Designing a nanobody against ribonuclease T1

The target is ribonuclease T1 from Aspergillus: MLYSKLILLTPLLAHLTLASPNTCAYTCGTSCYTVSAISAAQSEGWKLWEEWRTVGKDKYPHTYHDYEGFDFPVEGPYLEFPILRNGEVFTGGEPGADRVIFNRRDEFAGVITHTGAEGDDFVGCDQY

The starting nanobody, numbered sequentially along its chain, is: QVQLQESGGGLVQAGGSLRLSCAASGYSYIIYKMGWYRQAPGKEREFVAAILIDGSPNYADSVKGRFTISRDNAKNTVYLQMNSLKPEDTAVYYCAAQGDDDSDEIYWGQGTQVTVSS

Folding the sequences together gives this model.
């Protein structure tokens, strides 16, 4: 009955080696986007694009022309899809200011935002 | 200008098969994405299947396992093999194509009627 101490070490020794899903991969202004949030938005945009479907008044996903000249790590043409600050996947309604960018091979390019830009322009979100 | 010509529609009994073809012309390059939509009377046009230039297919849930999309890149021609046809598959089938440019433009064919009798 004196061997109950073994249980106390197991949870603490489960190692914090697992990547935290709550670590910000990008920050757009004050909004944190995790890898899982970005992946969820991109996956929905890619599914819709494969099916020739769009959602919302502005018909997402659609071509992002990169007139701003971002230095994305993957080649275009690019697609944009809203990423929502409330943590939900965009299915229509208000798209907000933030976009996940990926190409026509489903390769992630970046996250951009209207926040802090003039008019309808974009600036890059901060990558961590 | 891309032009699309469908063929292979017709009347078939339930459980039967049809093969649709769509040839693209009026261009000098391999079309990036080709596929099929359908529209039944009184219903909205719905996605059926698409295939990318690399041969990667995508299907609507309602046709998975019964329909097979394929393409011949040298001819810019897409095919839809439709097996185990049901009356619910009755529709006008439209070929669609999309280039690999900075455009969202989708080119549409005139459509071919498929009628599945019970």
């Amino acid at each position: 009955m004196l061997y109950s101490k073994l249980i106390l070490l197991t949870p603490l020794l489960a190692h914090l080696t697992l990547a935290s899903p709550n670590t910000c991969a990008y920050t757009c202004g004050t909004s944190c986007y995790t890898v899982s949030a970005i992946s969820a938005a991109q996956s929905e945009g890619w599914k819709l694009w494969e099916e020739w479907r769009t959602v919302g008044k502005d018909k997402y996903p659609h071509t992002y022309h990169d007139y701003e000249g971002f230095d994305f790590p993957v080649e275009g043409p690019y697609l944009e899809f809203p990423i929502l600050r409330n943590g939900e996947v965009f299915t229509g309604g208000e798209p907000g200011a933030d976009r996940v960018i990926f190409n026509r091979r489903d390769e992630f390019a970046g996250v951009i935002t209207h926040t802090g830009a003039e008019g309808d322009d974009f600036v890059g979100c901060d990558q961590y | 200008q891309v032009q699309l010509q469908e063929s292979g529609g017709g009347l078939v009994q339930a459980g039967g098969s049809l093969r649709l073809s769509c040839a693209a012309s009026g261009y000098s390059y391999i079309i990036y994405k080709m596929g099929w939509y359908r529209q039944a009377p009184g219903k909205e046009r719905e996605f059926v299947a698409a295939i990318l230039i690399d041969g990667s297919p995508n299907y609507a849930d309602s046709v998975k396992g019964r329909f097979t999309i394929s393409r011949d890149n040298a001819k810019n021609t897409v095919y839809l093999q439709m097996n185990s046809l049901k009356p619910e598959d009755t529709a006008v089938y439209y070929c669609a194509a999309q280039g690999d440019d900075d455009s969202d433009e989708i080119y549409w064919g005139q459509g071919t009627q498929v009628t599945v009798s019970s």

Every structure and outcome here comes from a computer prediction of the complex, with nothing measured in a laboratory.

1. What do phenylalanine in place of the binder's Lys33 and isoleucine in place of its Leu52 do to predicted affinity? They lower it sharply. In the starting design, Lys33 in CDR1 hydrogen-bonds to the backbone of the target's Trp49 and lies against Trp49, Glu50 and Trp52, while Leu52 in CDR2 also touches Trp49. The variant cannot be placed reliably on the target. Losing lysine's hydrogen-bonding amine is a plausible cause, though the two edits cannot be separated. The starting design remains the best so far, our incumbent.

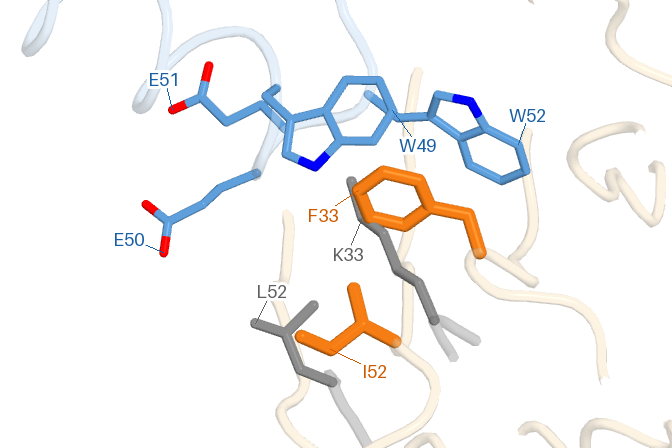
Phenylalanine in place of Lys33 and isoleucine in place of Leu52 near the target's Trp49, Glu50, Glu51 and Trp52, with old side chains gray, new ones orange and target residues blue. These views use one predicted model apiece and draw its polar contacts as dashes; some don't hold up in repeat predictions, and the text doesn't count them.

2. Do isoleucine in place of Leu52, asparagine in place of Asp102 and leucine in place of Ser103 impair binding? Yes, predicted binding is badly impaired. In CDR3, Asp102 rests on the target's His65, and the backbone of Ser103 hydrogen-bonds to the target's Arg104. Again no dependable pose emerges. Isoleucine 52 is common to both steps, which makes it a suspect without proving anything. The incumbent stays.

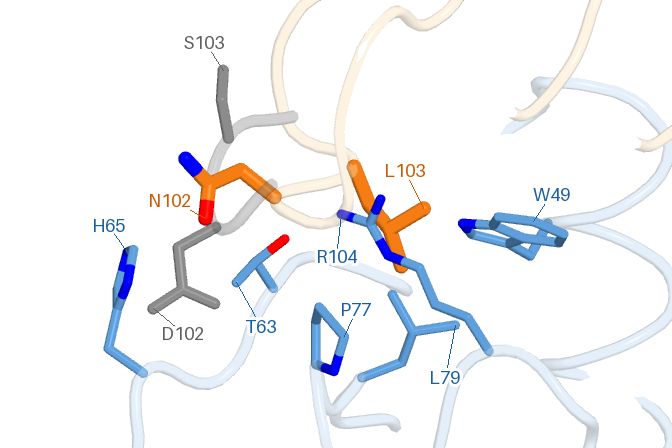
Leucine in place of Ser103 and asparagine in place of Asp102, laid onto the earlier pose near the target's Thr63, His65 and Arg104.

3. How does glycine in place of Tyr29 affect affinity? Predicted affinity increases. Neither residue at this CDR1 position touches the target consistently, but CDR3 gains hydrogen bonds, from Asp102 to the target's His65 and from the Ser103 backbone to the target's Thr63. Flexible glycine may let the loops settle differently, although the local contacts offer no explanation. Gly29 is carried forward in a new incumbent.

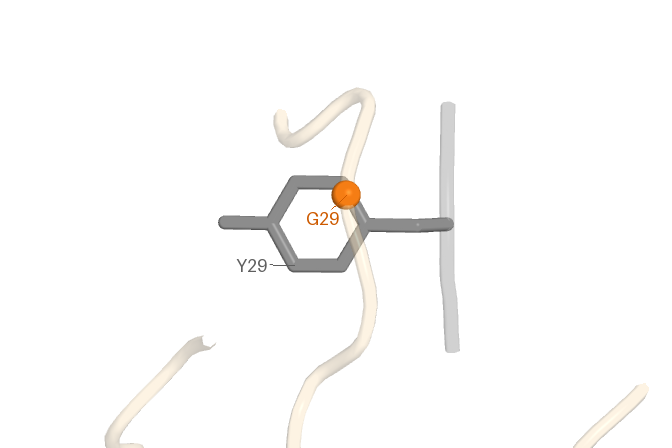
Glycine in place of Tyr29, with the old binder laid onto the new pose and no target residue near enough to draw.

4. What do arginine in place of Leu52, threonine in place of Asn58 and tyrosine in place of Asp100 do to predicted affinity? They raise it. In CDR2, Leu52 by now lies against the target's Trp46 and Glu50; arginine keeps the Trp46 contact and forms a salt bridge with Glu50. Asn58 only grazes that glutamate, whereas threonine packs against it and hydrogen-bonds to it. In CDR3, Asp100 hardly reaches the target's Pro77 and Arg104, but tyrosine covers both and hydrogen-bonds to the target's Arg105. The binder's Tyr32 also gains bonds to the target's Trp49 and Arg104, while a few contacts elsewhere lapse. Each edit makes chemical sense, none can claim the credit alone, and all three enter the incumbent.

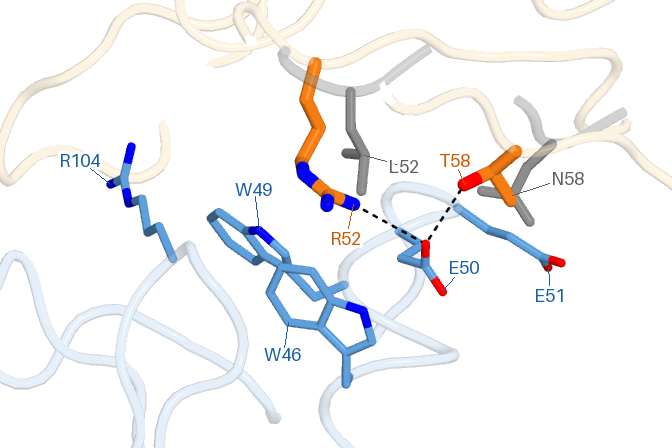
Arginine in place of Leu52 and threonine in place of Asn58, beside the target's Trp46, Trp49, Glu50 and Glu51.

5. Do leucine in place of Arg52, proline in place of Gly99 and aspartate in place of Tyr100 weaken binding? Yes, it is modelled as weaker. Leucine shifts to the target's Trp49 and cannot form the salt bridge with Glu50. Proline loses glycine's backbone hydrogen bond to the target's Arg104, and aspartate gives up the tyrosine's contacts. The binder's Tyr32 comes away from Arg104 too. Asp101 and Asp102 of CDR3 now reach the target's Pro77, apparently too little to compensate. We keep the incumbent.

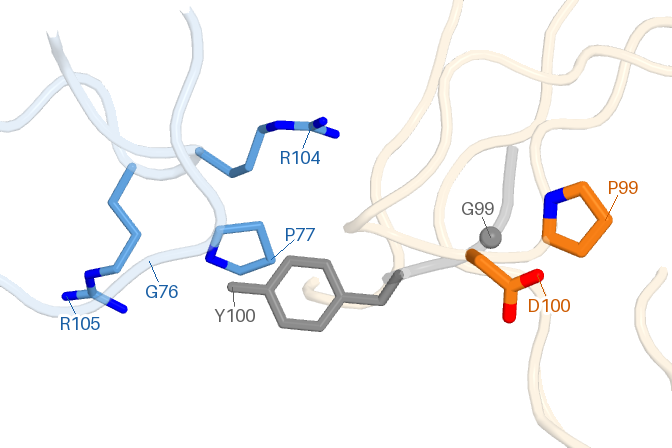
Aspartate in place of Tyr100 and proline in place of Gly99, near the target's Gly76, Pro77, Arg104 and Arg105.

6. What is the effect of arginine in place of Ala96, aspartate in place of Gly99 and leucine in place of Ile106? Computed affinity drops steeply. Ala96 and Ile106, at the two ends of CDR3, both touch the target's Trp52. Arginine maintains that contact, but leucine scarcely does. Asp99 only brushes the target's Arg104, despite their opposite charges, and the neighbouring Tyr100 loses its packing on Pro77 and Arg104. The larger side chains may be pushing the loop out of position. None of these edits is kept.

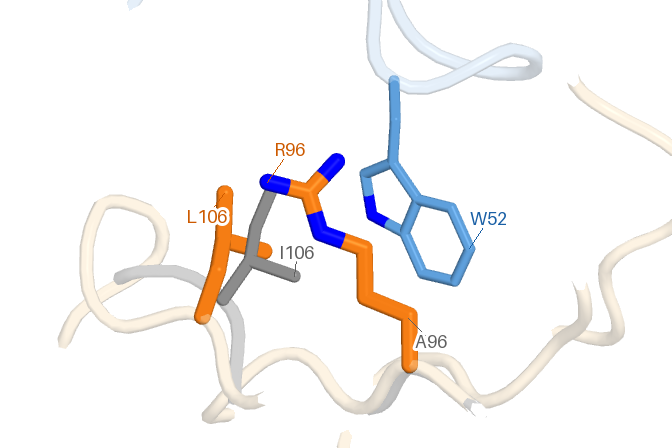
Arginine in place of Ala96 and leucine in place of Ile106, around the target's Trp52.

7. What do threonine in place of Gln98 and valine in place of Ser103 do to predicted affinity? They lower it greatly. Gln98 in CDR3 lies against the target's Trp49 and Trp52 and hydrogen-bonds to the latter; the shorter threonine keeps only the bond. Valine trades the backbone hydrogen bond to the target's Arg104 for packing against Trp49 and Arg104. Meanwhile the binder's Gly99 loses its bond to Arg104 and Tyr100 its packing there, which suggests a rearranged loop. The incumbent holds.

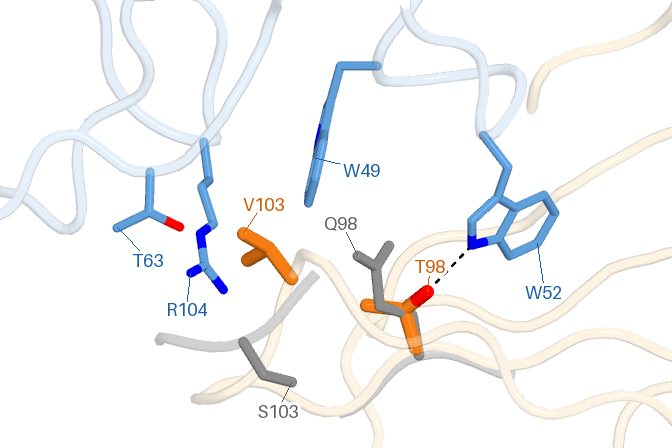
Valine in place of Ser103 and threonine in place of Gln98 near the target's Trp49, Trp52, Thr63 and Arg104, with the old binder laid onto the new pose.

8. Do methionine in place of Lys33, asparagine in place of Thr58 and glutamine in place of Asp104 impair binding? Yes, severely, in the prediction. All three original residues make hydrogen bonds to the target: Lys33 to the Trp49 backbone, Thr58 to Glu50, and Asp104 in CDR3 to both the side chain and backbone of Thr63. The variant finds no convincing pose, so we cannot say which replacement matters most. The incumbent is unchanged.

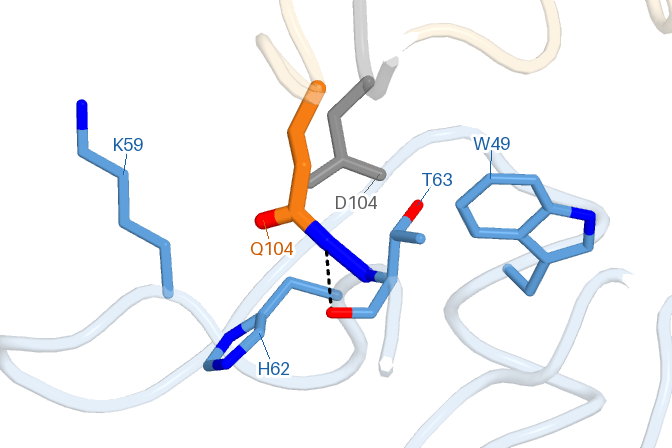
Glutamine in place of Asp104, near the target's Trp49, Lys59, His62 and Thr63.

9. How does valine in place of Ser103, on its own, affect affinity? Predicted affinity decreases by a wide margin. The backbone bond to the target's Arg104 disappears, and valine makes no lasting contact. The binder's Tyr100 gains a backbone bond to Arg104 but loses its packing there and its bond to Arg105. Valine branches close to the backbone and restricts its shape, so serine may be serving the conformation of the whole loop. This edit alone could account for step 7. Ser103 stays.

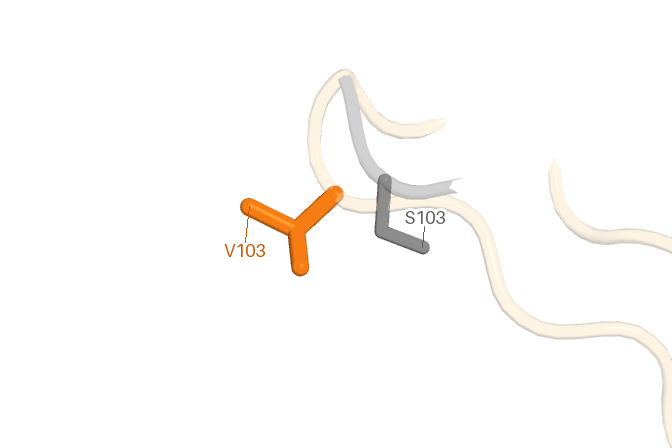
Valine in place of Ser103, with no target residue close enough to be drawn.

10. What do tryptophan in place of Tyr32, isoleucine in place of Lys33 and methionine in place of Tyr100 do to predicted affinity? They cut it heavily. Tyr32 in CDR1 spans the target's Trp49 and Arg104, hydrogen-bonding to each; tryptophan lies against Trp46 and Trp49 and makes neither bond. Isoleucine touches the target's Glu50 and Trp52, but its side chain cannot donate a hydrogen bond as lysine's does. Methionine keeps none of Tyr100's contacts. Greasy bulk seems a poor substitute for these polar groups, and the incumbent stands.

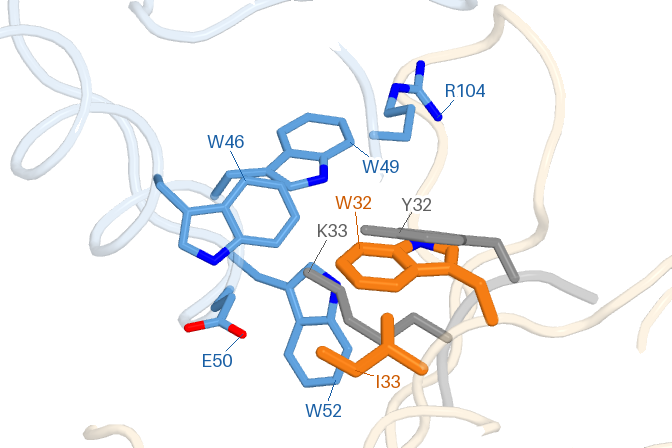
Tryptophan in place of Tyr32 and isoleucine in place of Lys33, beside the target's Trp46, Trp49, Glu50, Trp52 and Arg104.

11. Do leucine in place of Arg52 and valine in place of Ser103 harm binding? Yes, it is expected to be much weaker. Leucine loses the salt bridge to the target's Glu50 and only skims Trp46. Valine this time touches the target's Thr63 and Arg104, yet the binder's Tyr100 again slips off Arg104. Since valine is so costly by itself, we learn little about the leucine. Both edits are dropped.

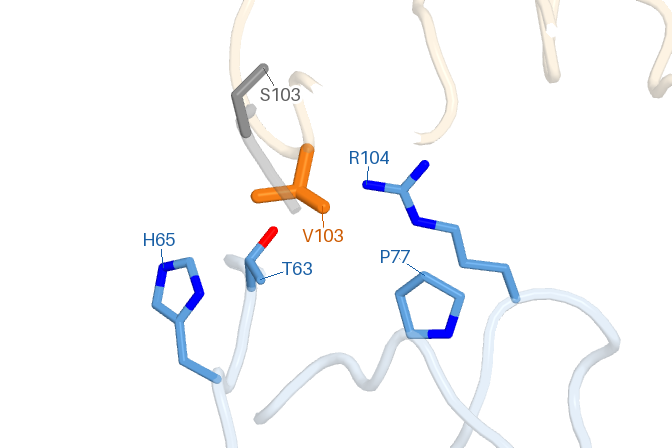
Valine in place of Ser103, near the target's Thr63, His65, Pro77 and Arg104.

12. What is the effect of lysine in place of Arg52? Modelled affinity decreases. Lysine preserves the salt bridge with the target's Glu50 but loses the contact with Trp46. Positive charge therefore seems to be only part of the job, since arginine's broad, flat guanidinium group can also lie against an aromatic ring. Arg52 is retained.

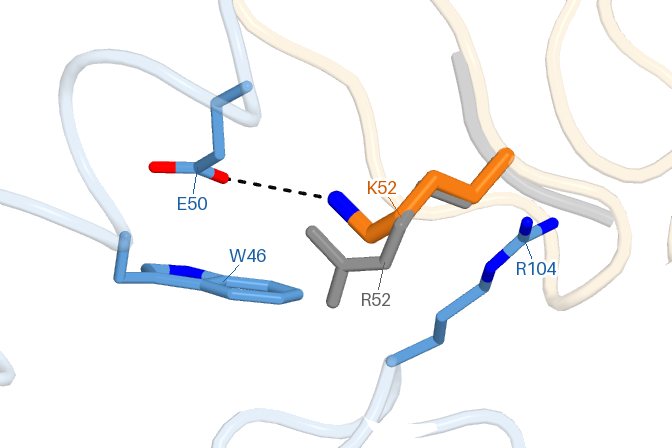
Lysine in place of Arg52, near the target's Trp46, Glu50 and Arg104.

13. What does asparagine in place of Asp102 do to predicted affinity? It leaves it about the same. Aspartate touches the target's His65 and bonds through its backbone to Thr63; asparagine rests against both without that bond. The negative charge appears dispensable, and this edit is unlikely to explain step 2 by itself. With nothing gained, the incumbent stays.

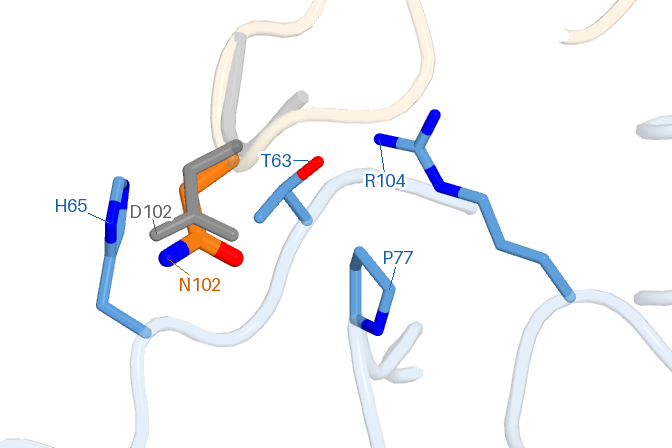
Asparagine in place of Asp102, near the target's Thr63, His65, Pro77 and Arg104.

14. Do phenylalanine in place of Ala50, asparagine in place of Ser103 and alanine in place of Asp104 impair binding? Yes, predicted binding suffers greatly. Ala50 in CDR2 sits against the target's Trp52, where a phenyl ring may not fit. Alanine lacks the carboxylate that Asp104 offers the target's Thr63, and position 103 has already looked sensitive. No reliable pose remains to distinguish these explanations, and we keep the incumbent.

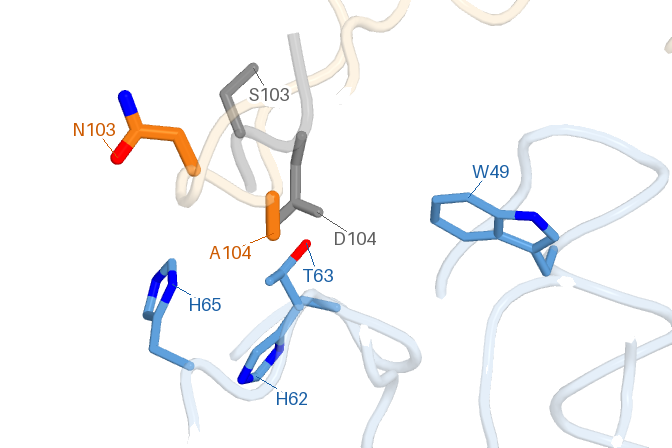
Alanine in place of Asp104 and asparagine in place of Ser103, near the target's Trp49, His62, Thr63 and His65.

15. How do tryptophan in place of Thr58 and leucine in place of Asp102 affect affinity? Computed affinity increases. Threonine reaches only the target's Glu50, whereas tryptophan spreads across Trp46, Lys47, Glu50 and Glu51 on the helix and hydrogen-bonds to Glu51. Leucine fits against the target's Thr63, His65 and Pro77. The binder's Lys33 also gains a salt bridge with Glu50. Hydrogen bonds from the binder's Tyr100 to Arg105 and from Ser103 to Arg104 are lost, so neither looks essential. Broader packing probably outweighs them, though we cannot divide the credit. Both edits join the incumbent.

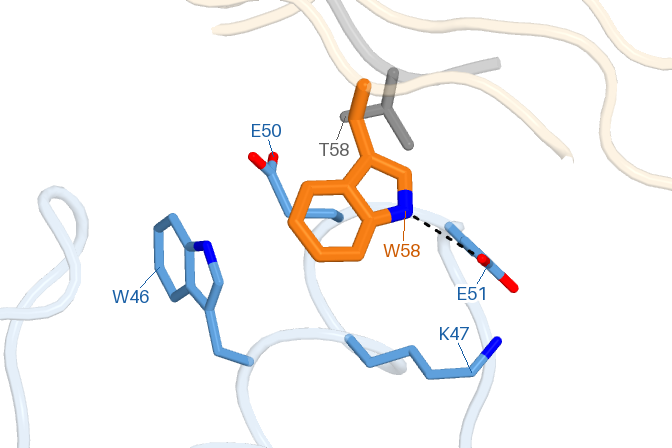
Tryptophan in place of Thr58, against the target's Trp46, Lys47, Glu50 and Glu51.

16. What do glutamates in place of Gly35 and Ala50 do to predicted affinity? They lower it drastically. Both small residues lie by the target's Trp52, Gly35 only just touching it, and the variant has no trustworthy pose. Glutamates would probably crowd that ring and bring negative charge close to the target's own Glu50 and Glu51. The incumbent remains.

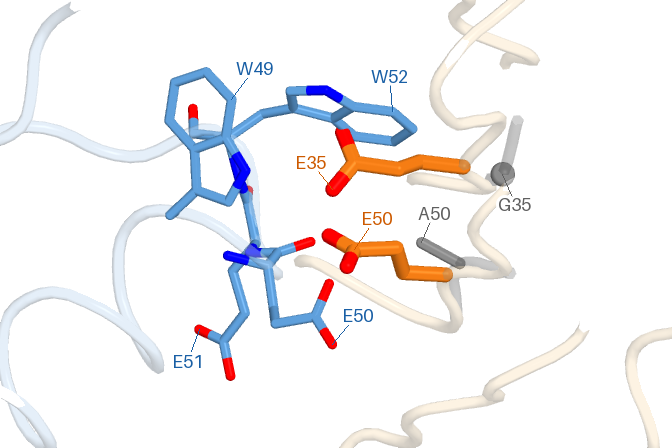
Glutamates in place of Ala50 and Gly35, laid onto the earlier pose near the target's Trp49, Glu50, Glu51 and Trp52.

17. Do leucine in place of Arg52 and threonine in place of Trp58 weaken binding? Yes, it is predicted to be far weaker. Leucine moves to the target's Trp49, abandoning Trp46 and the salt bridge with Glu50. Threonine hydrogen-bonds to Glu50 but leaves the rest of the tryptophan's patch bare, and the binder's Lys33 loses its salt bridge as well. Together these CDR2 residues appear to supply much of the hold on the helix. Neither edit is kept.

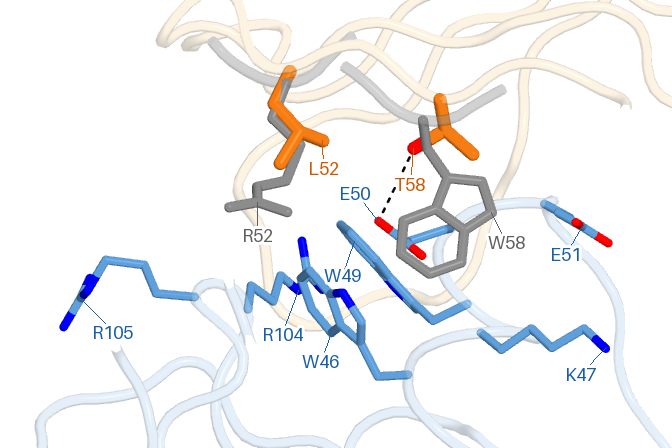
Threonine in place of Trp58 and leucine in place of Arg52, near the target's Trp46, Lys47, Trp49, Glu50 and Glu51.

The best design overall is the one from step 15. It carries Gly29, Arg52, Trp58, Tyr100 and Leu102, has a confidently modelled interface, and is predicted to bind far better than the starting nanobody.

Its sequence is: QVQLQESGGGLVQAGGSLRLSCAASGYSGIIYKMGWYRQAPGKEREFVAAIRIDGSPWYADSVKGRFTISRDNAKNTVYLQMNSLKPEDTAVYYCAAQGYDLSDEIYWGQGTQVTVSS

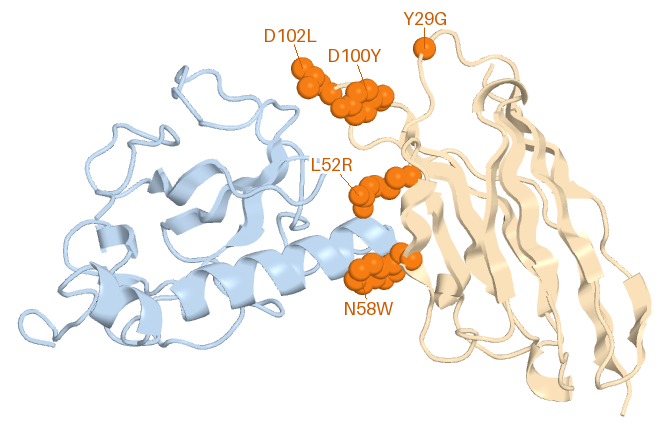
The whole final complex, with the target pale blue, the binder pale orange and the side chains that differ from the start as orange spheres.

So what does this target want from a binder? Along its helix from Trp46 to Glu51, the predictions favor positive charge combined with broad side chains: the binder's Lys33 and Arg52 pair with Glu50, and Trp58 covers the surface alongside. Around the target's Trp52, they favor keeping the binder's small Gly35 and Ala96, along with Ala50, and the contacts from Tyr37, Gln98 and Ile106. At the target's Arg104 they favor Tyr32, which also bonds to Trp49, and a CDR3 with Gly99 and an aromatic Tyr100. Near the target's Thr63 and His65, a hydrophobic Leu102 sits well beside a hydrogen-bonding Asp104. Away from the contacts, they prefer glycine to tyrosine at binder position 29.

The clearest things to avoid, each tested alone, are valine at binder position 103 and lysine at 52. On the weaker evidence of combined edits, the predictions also disfavor hydrophobic replacements for Lys33 or Arg52, bulk or charge crowded around the target's Trp52, and changes that pull Tyr32 or Tyr100 away from the target's Arg104.